Editing an antibody Fv against a PqqD family protein from Eubacteriales

Target sequence: MKIKDGFIYRQVAGQHVVIPVGENIADFNGIVNLNETAAFMWLKLQEGSSQEQLVAALQNEFDVDAQQALQDVAAFVQDLRELKAIADE

Starting Fv, with heavy (H:) and light (L:) chains each numbered sequentially and unprefixed residues belonging to the target: VH: QVKLQQSGAEFVKAGASVKLSCKTSGYSTLQYYIHWVKQSPGQGLEWIGEIALDGRTINYNQKFKGKATLTVDKSSSTAYMHLNSLTSEDSAVYYCTSRSFGSESWGQGTTVTVSS VL: DIELTQSPLSLPVSLGDQASISCTSSQSLLLIEDINLLHWYLQKPGQSPKLLIYTASYRESGVPDRFSGSGSGTDFTLKISRVEAADLGIYFCSQGLQIPLTFGGGTKLEIK

In silico complex, binder last:
Amino acid sequence: MKIKDGFIYRQVAGQHVVIPVGENIADFNGIVNLNETAAFMWLKLQEGSSQEQLVAALQNEFDVDAQQALQDVAAFVQDLRELKAIADE
Amino acid sequence: QVKLQQSGAEFVKAGASVKLSCKTSGYSTLQYYIHWVKQSPGQGLEWIGEIALDGRTINYNQKFKGKATLTVDKSSSTAYMHLNSLTSEDSAVYYCTSRSFGSESWGQGTTVTVSS
Amino acid sequence: DIELTQSPLSLPVSLGDQASISCTSSQSLLLIEDINLLHWYLQKPGQSPKLLIYTASYRESGVPDRFSGSGSGTDFTLKISRVEAADLGIYFCSQGLQIPLTFGGGTKLEIK
Repeated sequence: MKIKDGFIYRQVAGQHVVIPVGENIADFNGIVNLNETAAFMWLKLQEGSSQEQLVAALQNEFDVDAQQALQDVAAFVQDLRELKAIADE
Repeated sequence: QVKLQQSGAEFVKAGASVKLSCKTSGYSTLQYYIHWVKQSPGQGLEWIGEIALDGRTINYNQKFKGKATLTVDKSSSTAYMHLNSLTSEDSAVYYCTSRSFGSESWGQGTTVTVSS
Repeated sequence: DIELTQSPLSLPVSLGDQASISCTSSQSLLLIEDINLLHWYLQKPGQSPKLLIYTASYRESGVPDRFSGSGSGTDFTLKISRVEAADLGIYFCSQGLQIPLTFGGGTKLEIK
């Protein structure tokens, strides 16, 4: 799983901001401020990751248990798929 | 789709405190900040501050530090704003708002009326 | 703090007219490349503000294409090609580049 091309990530005003550009504007529909865990997952998915790798990475970086990490990753990936932000590899 | 439901109107005396609520609903995990905005009579808009729904990050407009305190109850997905030491200048409509992937949502507003 | 100055404060129109609203920032709102963190809102009477345009020129979902935004750096414009009754209300620009986030003073679009 990997984030499609055409998104800009920046830290702005102390926040993690994702901005769609080009063709992704129509599907993604706006700027989003991500919290720390969502921003971490976004950056991992920009490099490419499986769900299992993303769960392990989230637990290594944050104080979350395995069940919470599984739920957070699954929900985040599902939301990104509905917004057509993910390209499968 | 995210919805923001705010608590009802408040009619209070000067010097009192109020606690306003903003309940979030929806299945998206991409909604990560609740902003609070004051709309004064004459329709000016002022950003009060923001809080992440996971409680990890809070940012205030310096003008409202000491007046407003933002908190969140993570289990109910509800954000709160406590306003202390109320004066007639605090009489306004207070909005919560959030931006997520797909759209920006605003609560319906809570009117606070402070009597002297 | 970044100040946003809107002009005009009141804009009387007839239905079907073109309308143009200006927002000028005290500092550049350019984040990177051609992305400016300037947003436009409409507040209809008795309602919450509603986002119309984000990043200067992009329409929020469900916003009619008669609304268009332009500008960069410090100077921004919102245009309505054919004003309809549903477009009446107060328009605000806002910036998301710097804390505290700030709003323009508003422009009231009203019937002549």

All structures and binding effects here are model predictions, not experimental findings.

1. Problem: Is L:Ile32→Glu likely to hurt the interaction with the target? Solution: No, it is predicted to help. In CDR-L1, L:Ile32 rests against Ile8, whereas the glutamate forms a salt bridge with Arg10 on a target strand. Pairing opposite charges probably explains the gain, although H:Arg56 also picks up contact with Phe62. This design becomes the running best.

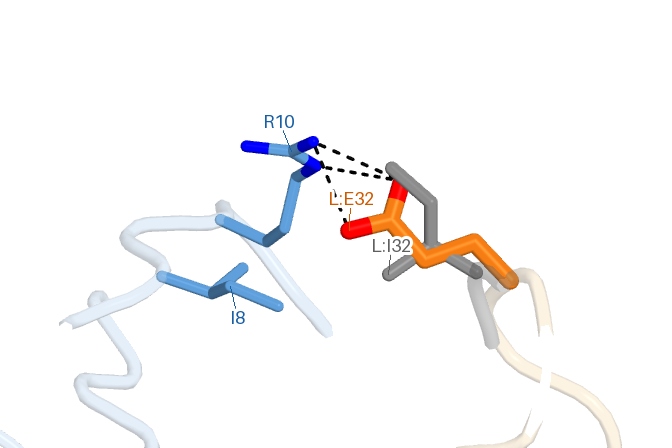
L:Ile32→Glu beside Ile8 and Arg10, with the old side chain gray, the new one orange and target residues blue. Only one of the repeated predictions is pictured each time, with dashes for its possible hydrogen bonds; a bond that most other predictions lack is treated as absent in the text.

2. Problem: Predict the outcome of L:Ile99→Leu on complex formation. Solution: It is predicted to leave complex formation essentially unaffected. Both isomers lie against Ala13 from CDR-L3, and that small methyl group seems indifferent to where its partner branches. The edit is set aside.

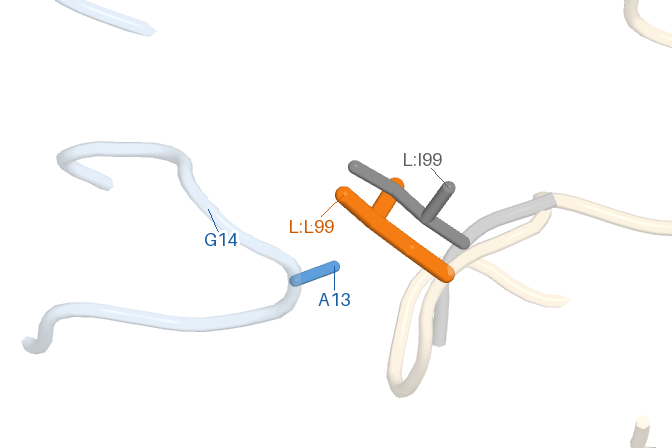
L:Ile99→Leu beside Ala13 and Gly14.

3. Problem: Does the H:Glu50→Thr + H:Gly102→Phe + L:Glu32→Asp + L:Leu37→Ile variant bind more tightly than the running best? Solution: No, about as tightly, by prediction. H:Phe102 reaches Asp79, Glu82 and Leu83 on a target helix but loses glycine's backbone hydrogen bond with Phe28. H:Thr50 gives up a hydrogen bond to Gln15, L:Ile37 slips off Val12, and L:Asp32 preserves the Arg10 salt bridge. Gains and losses may cancel, and nothing is kept.

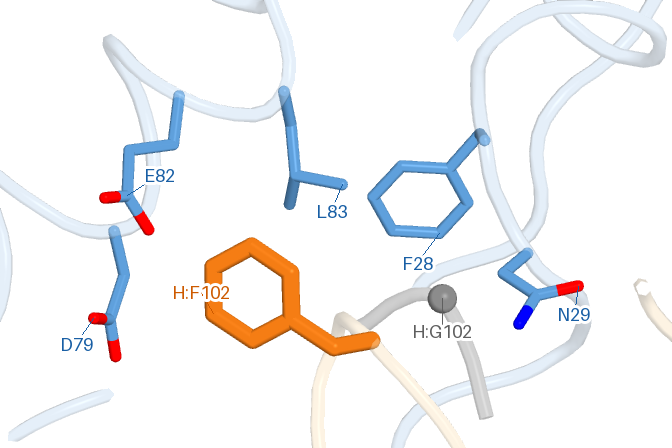
H:Gly102→Phe with Phe28, Asn29, Asp79, Glu82 and Leu83.

4. Problem: Up, down, or flat: predicted binding after H:Leu53→Asn + L:Glu60→Tyr + L:Ile99→Leu? Solution: Up. In CDR-H2, H:Leu53 has no lasting contact, but the asparagine hydrogen-bonds to Asn35, replacing H:Asp54 as its partner. In CDR-L2, L:Tyr60 lies against Asn29, which the glutamate only grazes. L:Leu99 still meets Ala13 and was neutral alone, so the other two edits are likelier sources of the gain. All three join the running best.

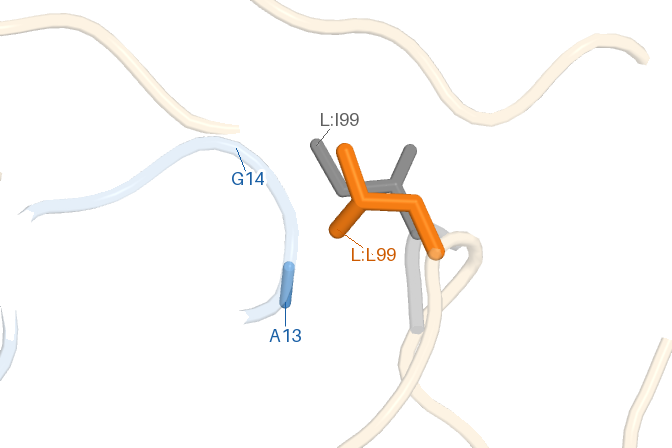
L:Ile99→Leu near Ala13 and Gly14.

5. Problem: True or false: H:Tyr32→His + H:Phe101→Leu + L:Tyr60→Val + L:Gln98→Trp would boost affinity. Solution: False; predicted affinity goes down. H:Tyr32 in CDR-H1 covers Val32, Leu34, Asn35 and Ala38, while histidine merely brushes Asn33. H:Leu101 keeps Val32, Leu80 and Leu83 but loses Phe28, Leu34, Trp42 and Phe76. The light-chain contacts at the edited sites change little. Uncovering this largely hydrophobic surface with nothing to compensate may be the cost. The edits are dropped.

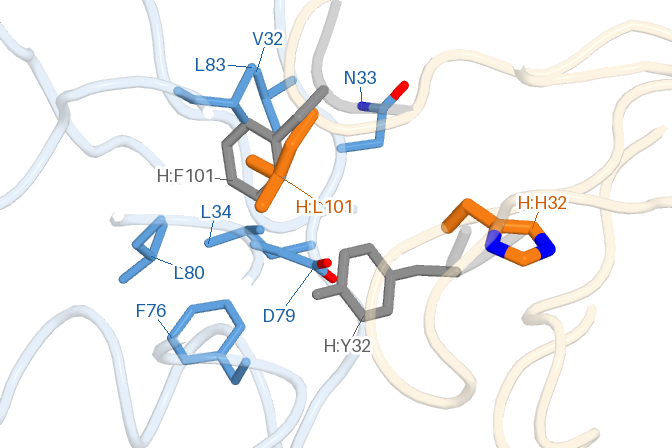
H:Phe101→Leu + H:Tyr32→His with Val32, Asn33, Leu34, Phe76, Leu80 and Leu83.

6. Problem: Is H:Thr57→Lys + L:Thr55→Phe likely to hurt the interaction? Solution: Yes, it is predicted to hurt. H:Lys57 exchanges threonine's hydrogen bond to Glu36 for one to the Gly14 backbone. L:Phe55 settles against Ile19 and Ile31, where threonine only skims Ile31. These contacts look reasonable and do not explain the decline. Neither edit is kept.

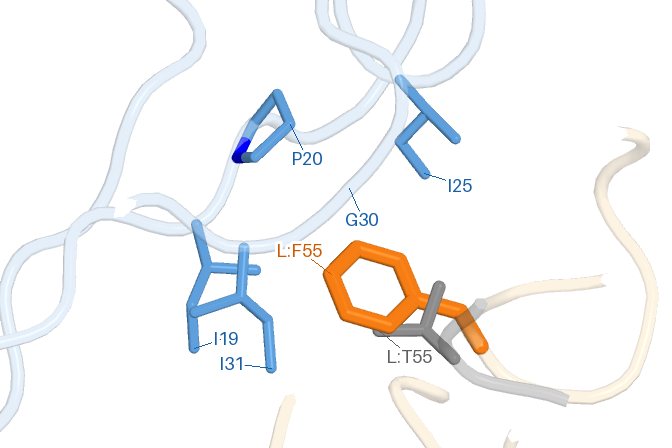
L:Thr55→Phe among Ile19, Pro20, Ile25, Gly30 and Ile31.

7. Problem: Predict the outcome of H:Phe101→Trp + L:Ser61→Trp + L:Leu97→Phe + L:Leu101→Phe on complex formation. Solution: No real change is predicted. In CDR-H3, H:Trp101 gains Phe7, Val18, Gly30 and Ile31 while leaving Leu34, Phe76 and Leu80. L:Phe101 reaches Gln15, L:Trp61 retains a backbone hydrogen bond to Asn29, and L:Phe97 stays peripheral. The extra bulk seems to redistribute contacts without net benefit, and the running best stands.

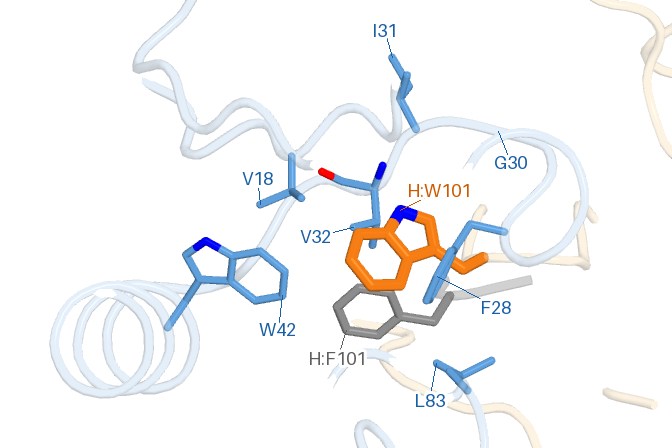
H:Phe101→Trp with Val18, Phe28, Gly30, Ile31, Val32, Trp42 and Leu83.

8. Problem: Does the H:Phe101→Ser + H:Gly102→Asn + H:Glu104→Ser + L:Gln98→Glu variant bind more tightly than the running best? Solution: Yes, more tightly, by prediction. H:Ser101 abandons phenylalanine's hydrophobic patch and hydrogen-bonds to the Ile31 backbone. H:Asn102 keeps the backbone bond to Asn29, loses that to Phe28 and touches Val32. The other two edited residues make little or no contact. Meanwhile H:Leu30 gains Phe28, and H:Thr29 gains Asp79 and Leu83, although L:Tyr54 and L:Ser61 lose hydrogen bonds. A smaller residue at H:101 may let CDR-H1 take over the patch, but no edit is isolated. All four join the running best.

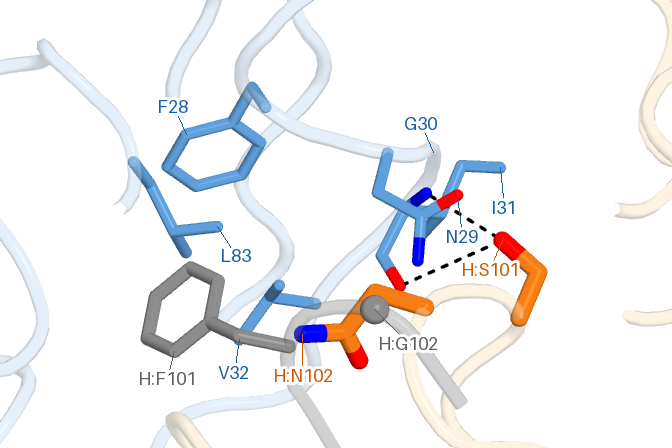
H:Phe101→Ser + H:Gly102→Asn near Phe28, Asn29, Ile31, Val32 and Leu83, with the old binder laid onto the new pose.

9. Problem: Up, down, or flat: predicted binding after H:Tyr33→Leu + H:Arg56→Leu + H:Ser101→His + L:Tyr58→Leu? Solution: Down, sharply. H:Leu33 loses tyrosine's contacts with Leu34 and Asn35, including a hydrogen bond to the Leu34 backbone. H:His101 trades the Ile31 backbone bonds for contact with Val32 and Leu83, possibly crowding CDR-H1, which lets go of Phe28 and Leu83. H:Leu56 loses only glancing contacts, and L:Leu58 still meets Ile25. The set is dropped.

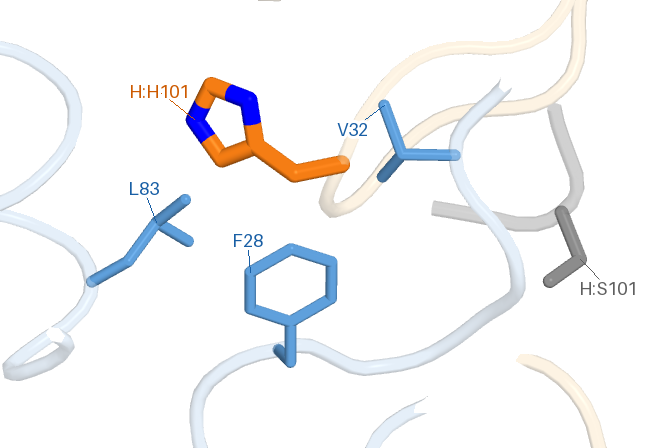
H:Ser101→His near Phe28, Val32 and Leu83, with the old binder laid onto the new pose.

10. Problem: True or false: H:Tyr33→His + L:Gly96→Ile would boost affinity. Solution: False; predicted affinity falls steeply. H:Tyr33 spans Gln15 and the Asn33 to Asn35 loop segment, whereas the shorter histidine only grazes Gln15 and Asn35. CDR-H1 again loses Phe28 and Leu83. L:Ile96 hardly reaches the target, making the missing tyrosine the likelier cause. Neither edit is kept.

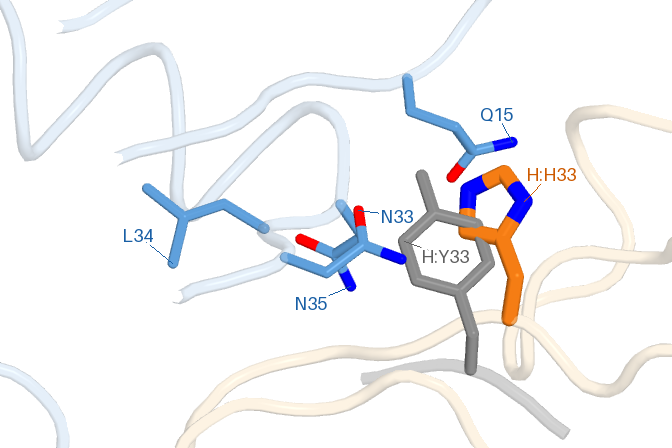
H:Tyr33→His with Gln15, Asn33, Leu34 and Asn35.

11. Problem: Is L:Gly96→Asp likely to hurt the interaction? Solution: No, the predicted interaction stays about the same. Either residue sits at the fringe near Val12 and Ala13, and H:Asp54 loses a hydrogen bond to Asn35 without evident cost. This tolerance supports suspecting H:Tyr33→His in design 10, though aspartate and isoleucine may behave differently. The running best stands.

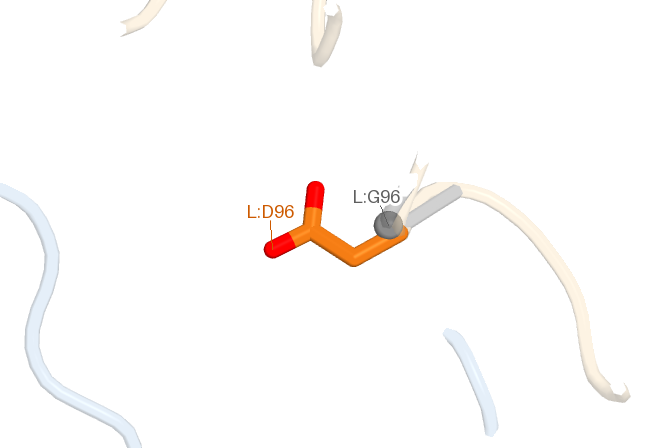
L:Gly96→Asp, with no target residue close enough to be drawn.

12. Problem: Predict the outcome of H:Thr29→Ser + H:Leu30→Phe + H:Tyr32→Asn + L:Leu99→Phe on complex formation. Solution: It is predicted to be strongly disfavoured. H:Ser29 hydrogen-bonds to Asp79 but leaves Leu83. H:Phe30 gains Leu34 but loses Phe76 and the backbone bond to Asp79. H:Asn32 hydrogen-bonds to Asn33 and Asn35 yet misses Ala38, while L:Phe99 adds Gln15. New polar bonds apparently cannot make up for the altered fit of CDR-H1, though the blame cannot be apportioned. Nothing is kept.

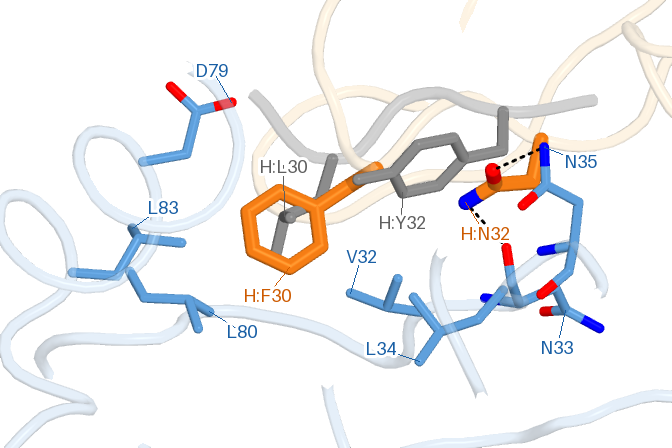
H:Leu30→Phe + H:Tyr32→Asn with Val32, Asn33, Leu34, Asn35, Asp79, Leu80 and Leu83.

13. Problem: Does the L:Leu31→Met + L:Tyr58→Phe + L:Leu99→Gly + L:Leu101→Ile variant bind more tightly than the running best? Solution: No, it is predicted to bind far less tightly. L:Met31 extends from Val12 to Arg10 and Ile19, L:Phe58 keeps Ile25, and L:Ile101 stays marginal. Lacking a side chain, L:Gly99 leaves Ala13 almost uncovered. On the other chain, CDR-H1 loses Phe28, Leu80 and Leu83, suggesting that light-chain edits can unsettle the whole pose. The set is dropped.

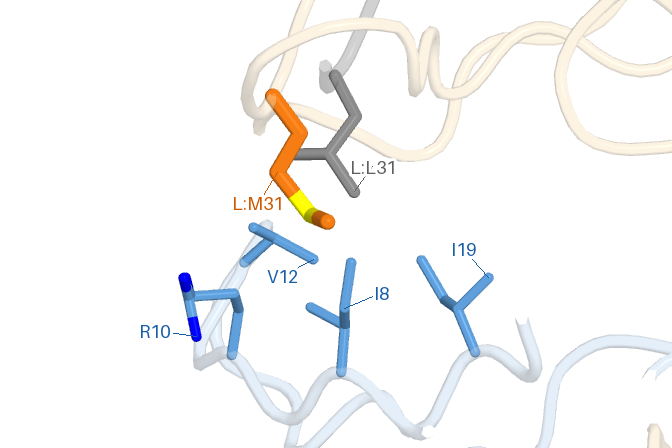
L:Leu31→Met with Ile8, Arg10, Val12 and Ile19.

14. Problem: Up, down, or flat: predicted binding after H:Arg99→Leu + H:Ser100→Leu? Solution: Up. In CDR-H3, H:Ser100 hydrogen-bonds to the Ile31 backbone, whereas leucine nestles against that hydrophobic residue. H:99 has no lasting target contact before or after. L:Tyr54 regains Asn29 and its bond to the Gly30 backbone, while H:Tyr33 loses contact with Leu34. Burying Ile31 plausibly helps, but removing the arginine could matter indirectly. Both edits join the running best.

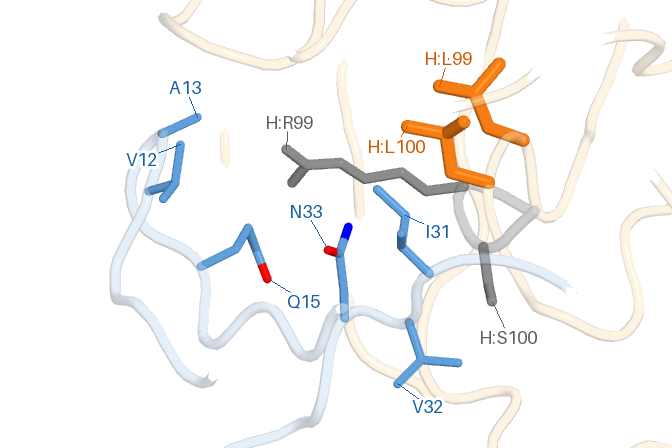
H:Ser100→Leu + H:Arg99→Leu near Val12, Ala13, Gln15, Ile31, Val32 and Asn33.

15. Problem: True or false: H:Tyr32→Arg + L:Leu37→Ala + L:Ser61→Thr + L:Leu101→Pro would boost affinity. Solution: False; predicted affinity drops heavily. H:Arg32 keeps Leu34 and Asn35 but loses Ala38, placing a charge where an aromatic ring lay. L:Ala37 and L:Pro101 lose faint contacts, and L:Thr61 hydrogen-bonds to Asn29. H:Leu30 also loses its backbone bond to Asp79. Replacing H:Tyr32 is again a suspect, though the proline might distort CDR-L3. Nothing is kept.

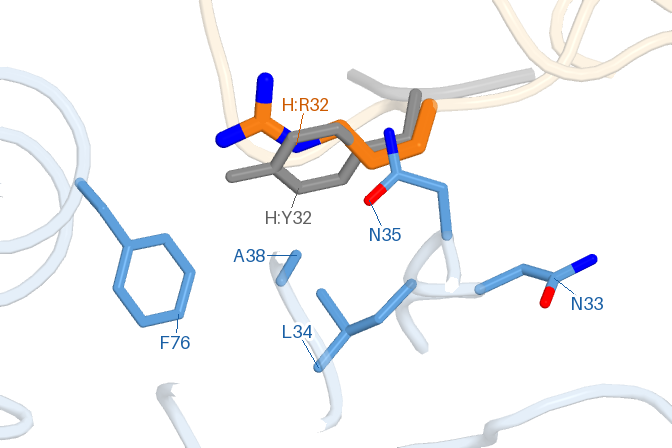
H:Tyr32→Arg with Asn33, Leu34, Asn35, Ala38 and Phe76.

16. Problem: Is L:Leu97→Met likely to hurt the interaction? Solution: No, it is predicted to stay about the same. Both hydrophobic side chains only skim Val12 and Ala13, so this CDR-L3 position probably contributes little directly. L:Leu37 moves onto Val12 without evident benefit. The running best stands.

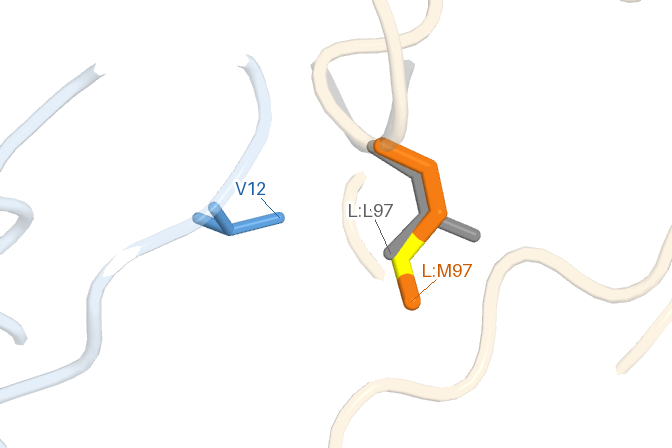
L:Leu97→Met near Val12.

17. Problem: Predict the outcome of L:Tyr54→Phe on complex formation. Solution: It is predicted to be largely unaffected. This framework residue keeps its ring against Asn29 and Gly30, while losing contact with Ile31 and the hydrogen bond to the Gly30 backbone. The hydroxyl therefore seems dispensable, but the edit brings no gain and is set aside.

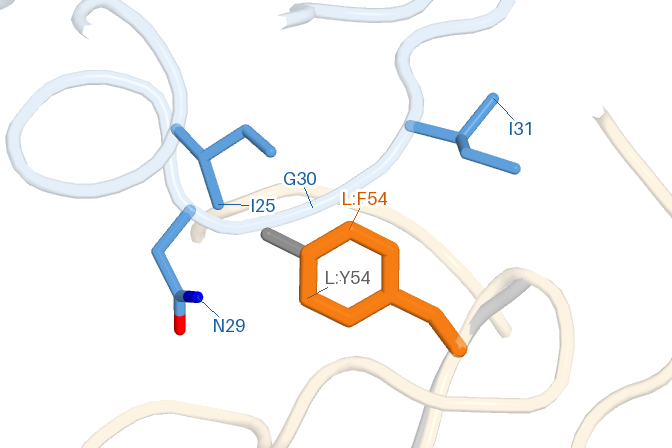
L:Tyr54→Phe with Ile25, Asn29, Gly30 and Ile31.

18. Problem: Does the H:Thr29→Tyr variant bind more tightly than the running best? Solution: No, about as tightly, by prediction. Tyrosine retains threonine's contacts with Asp79 and Leu83 and adds Glu82, while H:Tyr27 comes to rest on Asp79. Covering more of this charged helix surface seems to earn little, and the edit is not kept.

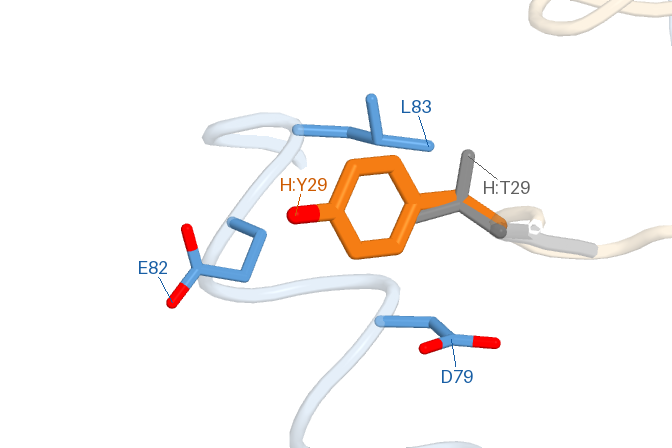
H:Thr29→Tyr with Asp79, Glu82 and Leu83.

The overall best is design 14, which accumulates the edits of designs 1, 4, 8 and 14. It is predicted to bind far better than the start, with a confidently modelled interface.

Final sequence: VH: QVKLQQSGAEFVKAGASVKLSCKTSGYSTLQYYIHWVKQSPGQGLEWIGEIANDGRTINYNQKFKGKATLTVDKSSSTAYMHLNSLTSEDSAVYYCTSLLSNSSSWGQGTTVTVSS VL: DIELTQSPLSLPVSLGDQASISCTSSQSLLLEEDINLLHWYLQKPGQSPKLLIYTASYRYSGVPDRFSGSGSGTDFTLKISRVEAADLGIYFCSQGLELPLTFGGGTKLEIK

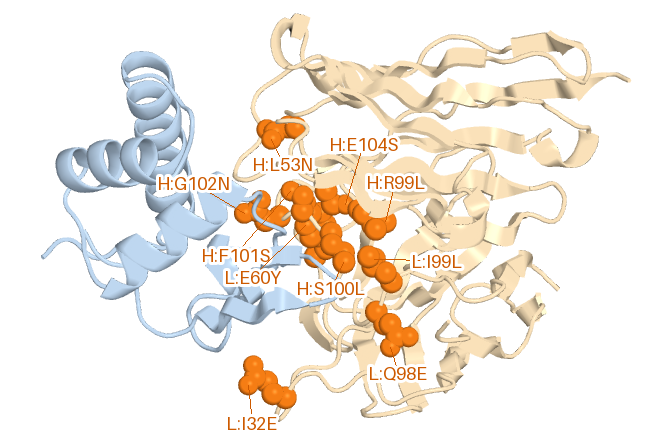
The whole final complex, with the target pale blue, the binder pale orange and side chains that differ from the start as orange spheres.

Against this target, the predictions favour an interface built around CDR-H1. Leucine at H:30 covers the hydrophobic patch of Phe28, Val32, Phe76, Leu80 and Leu83, seemingly helped by a small residue at H:101. Tyrosines at H:32 and H:33 cover the Asn33 to Asn35 loop segment, Ala38 and Gln15. Every design replacing either tyrosine fares worse, although each also carries other edits.

Around that core, the predictions favour an acidic side chain at L:32 for Arg10, the only gain traced to a single edit. Support from combined edits extends to asparagine at H:53 for Asn35, leucine at H:100 for Ile31 and tyrosine at L:60 for Asn29. Leucine or isoleucine suits L:99 beside Ala13, and either tyrosine or phenylalanine suits L:54.

The predictions argue against changes that pull CDR-H1 off its patch, and against trading its aromatic rings for shorter or charged side chains. They give little reason to add bulk at H:29 or to vary the peripheral L:96 and L:97, and extra contacts alone do not reliably improve predicted binding.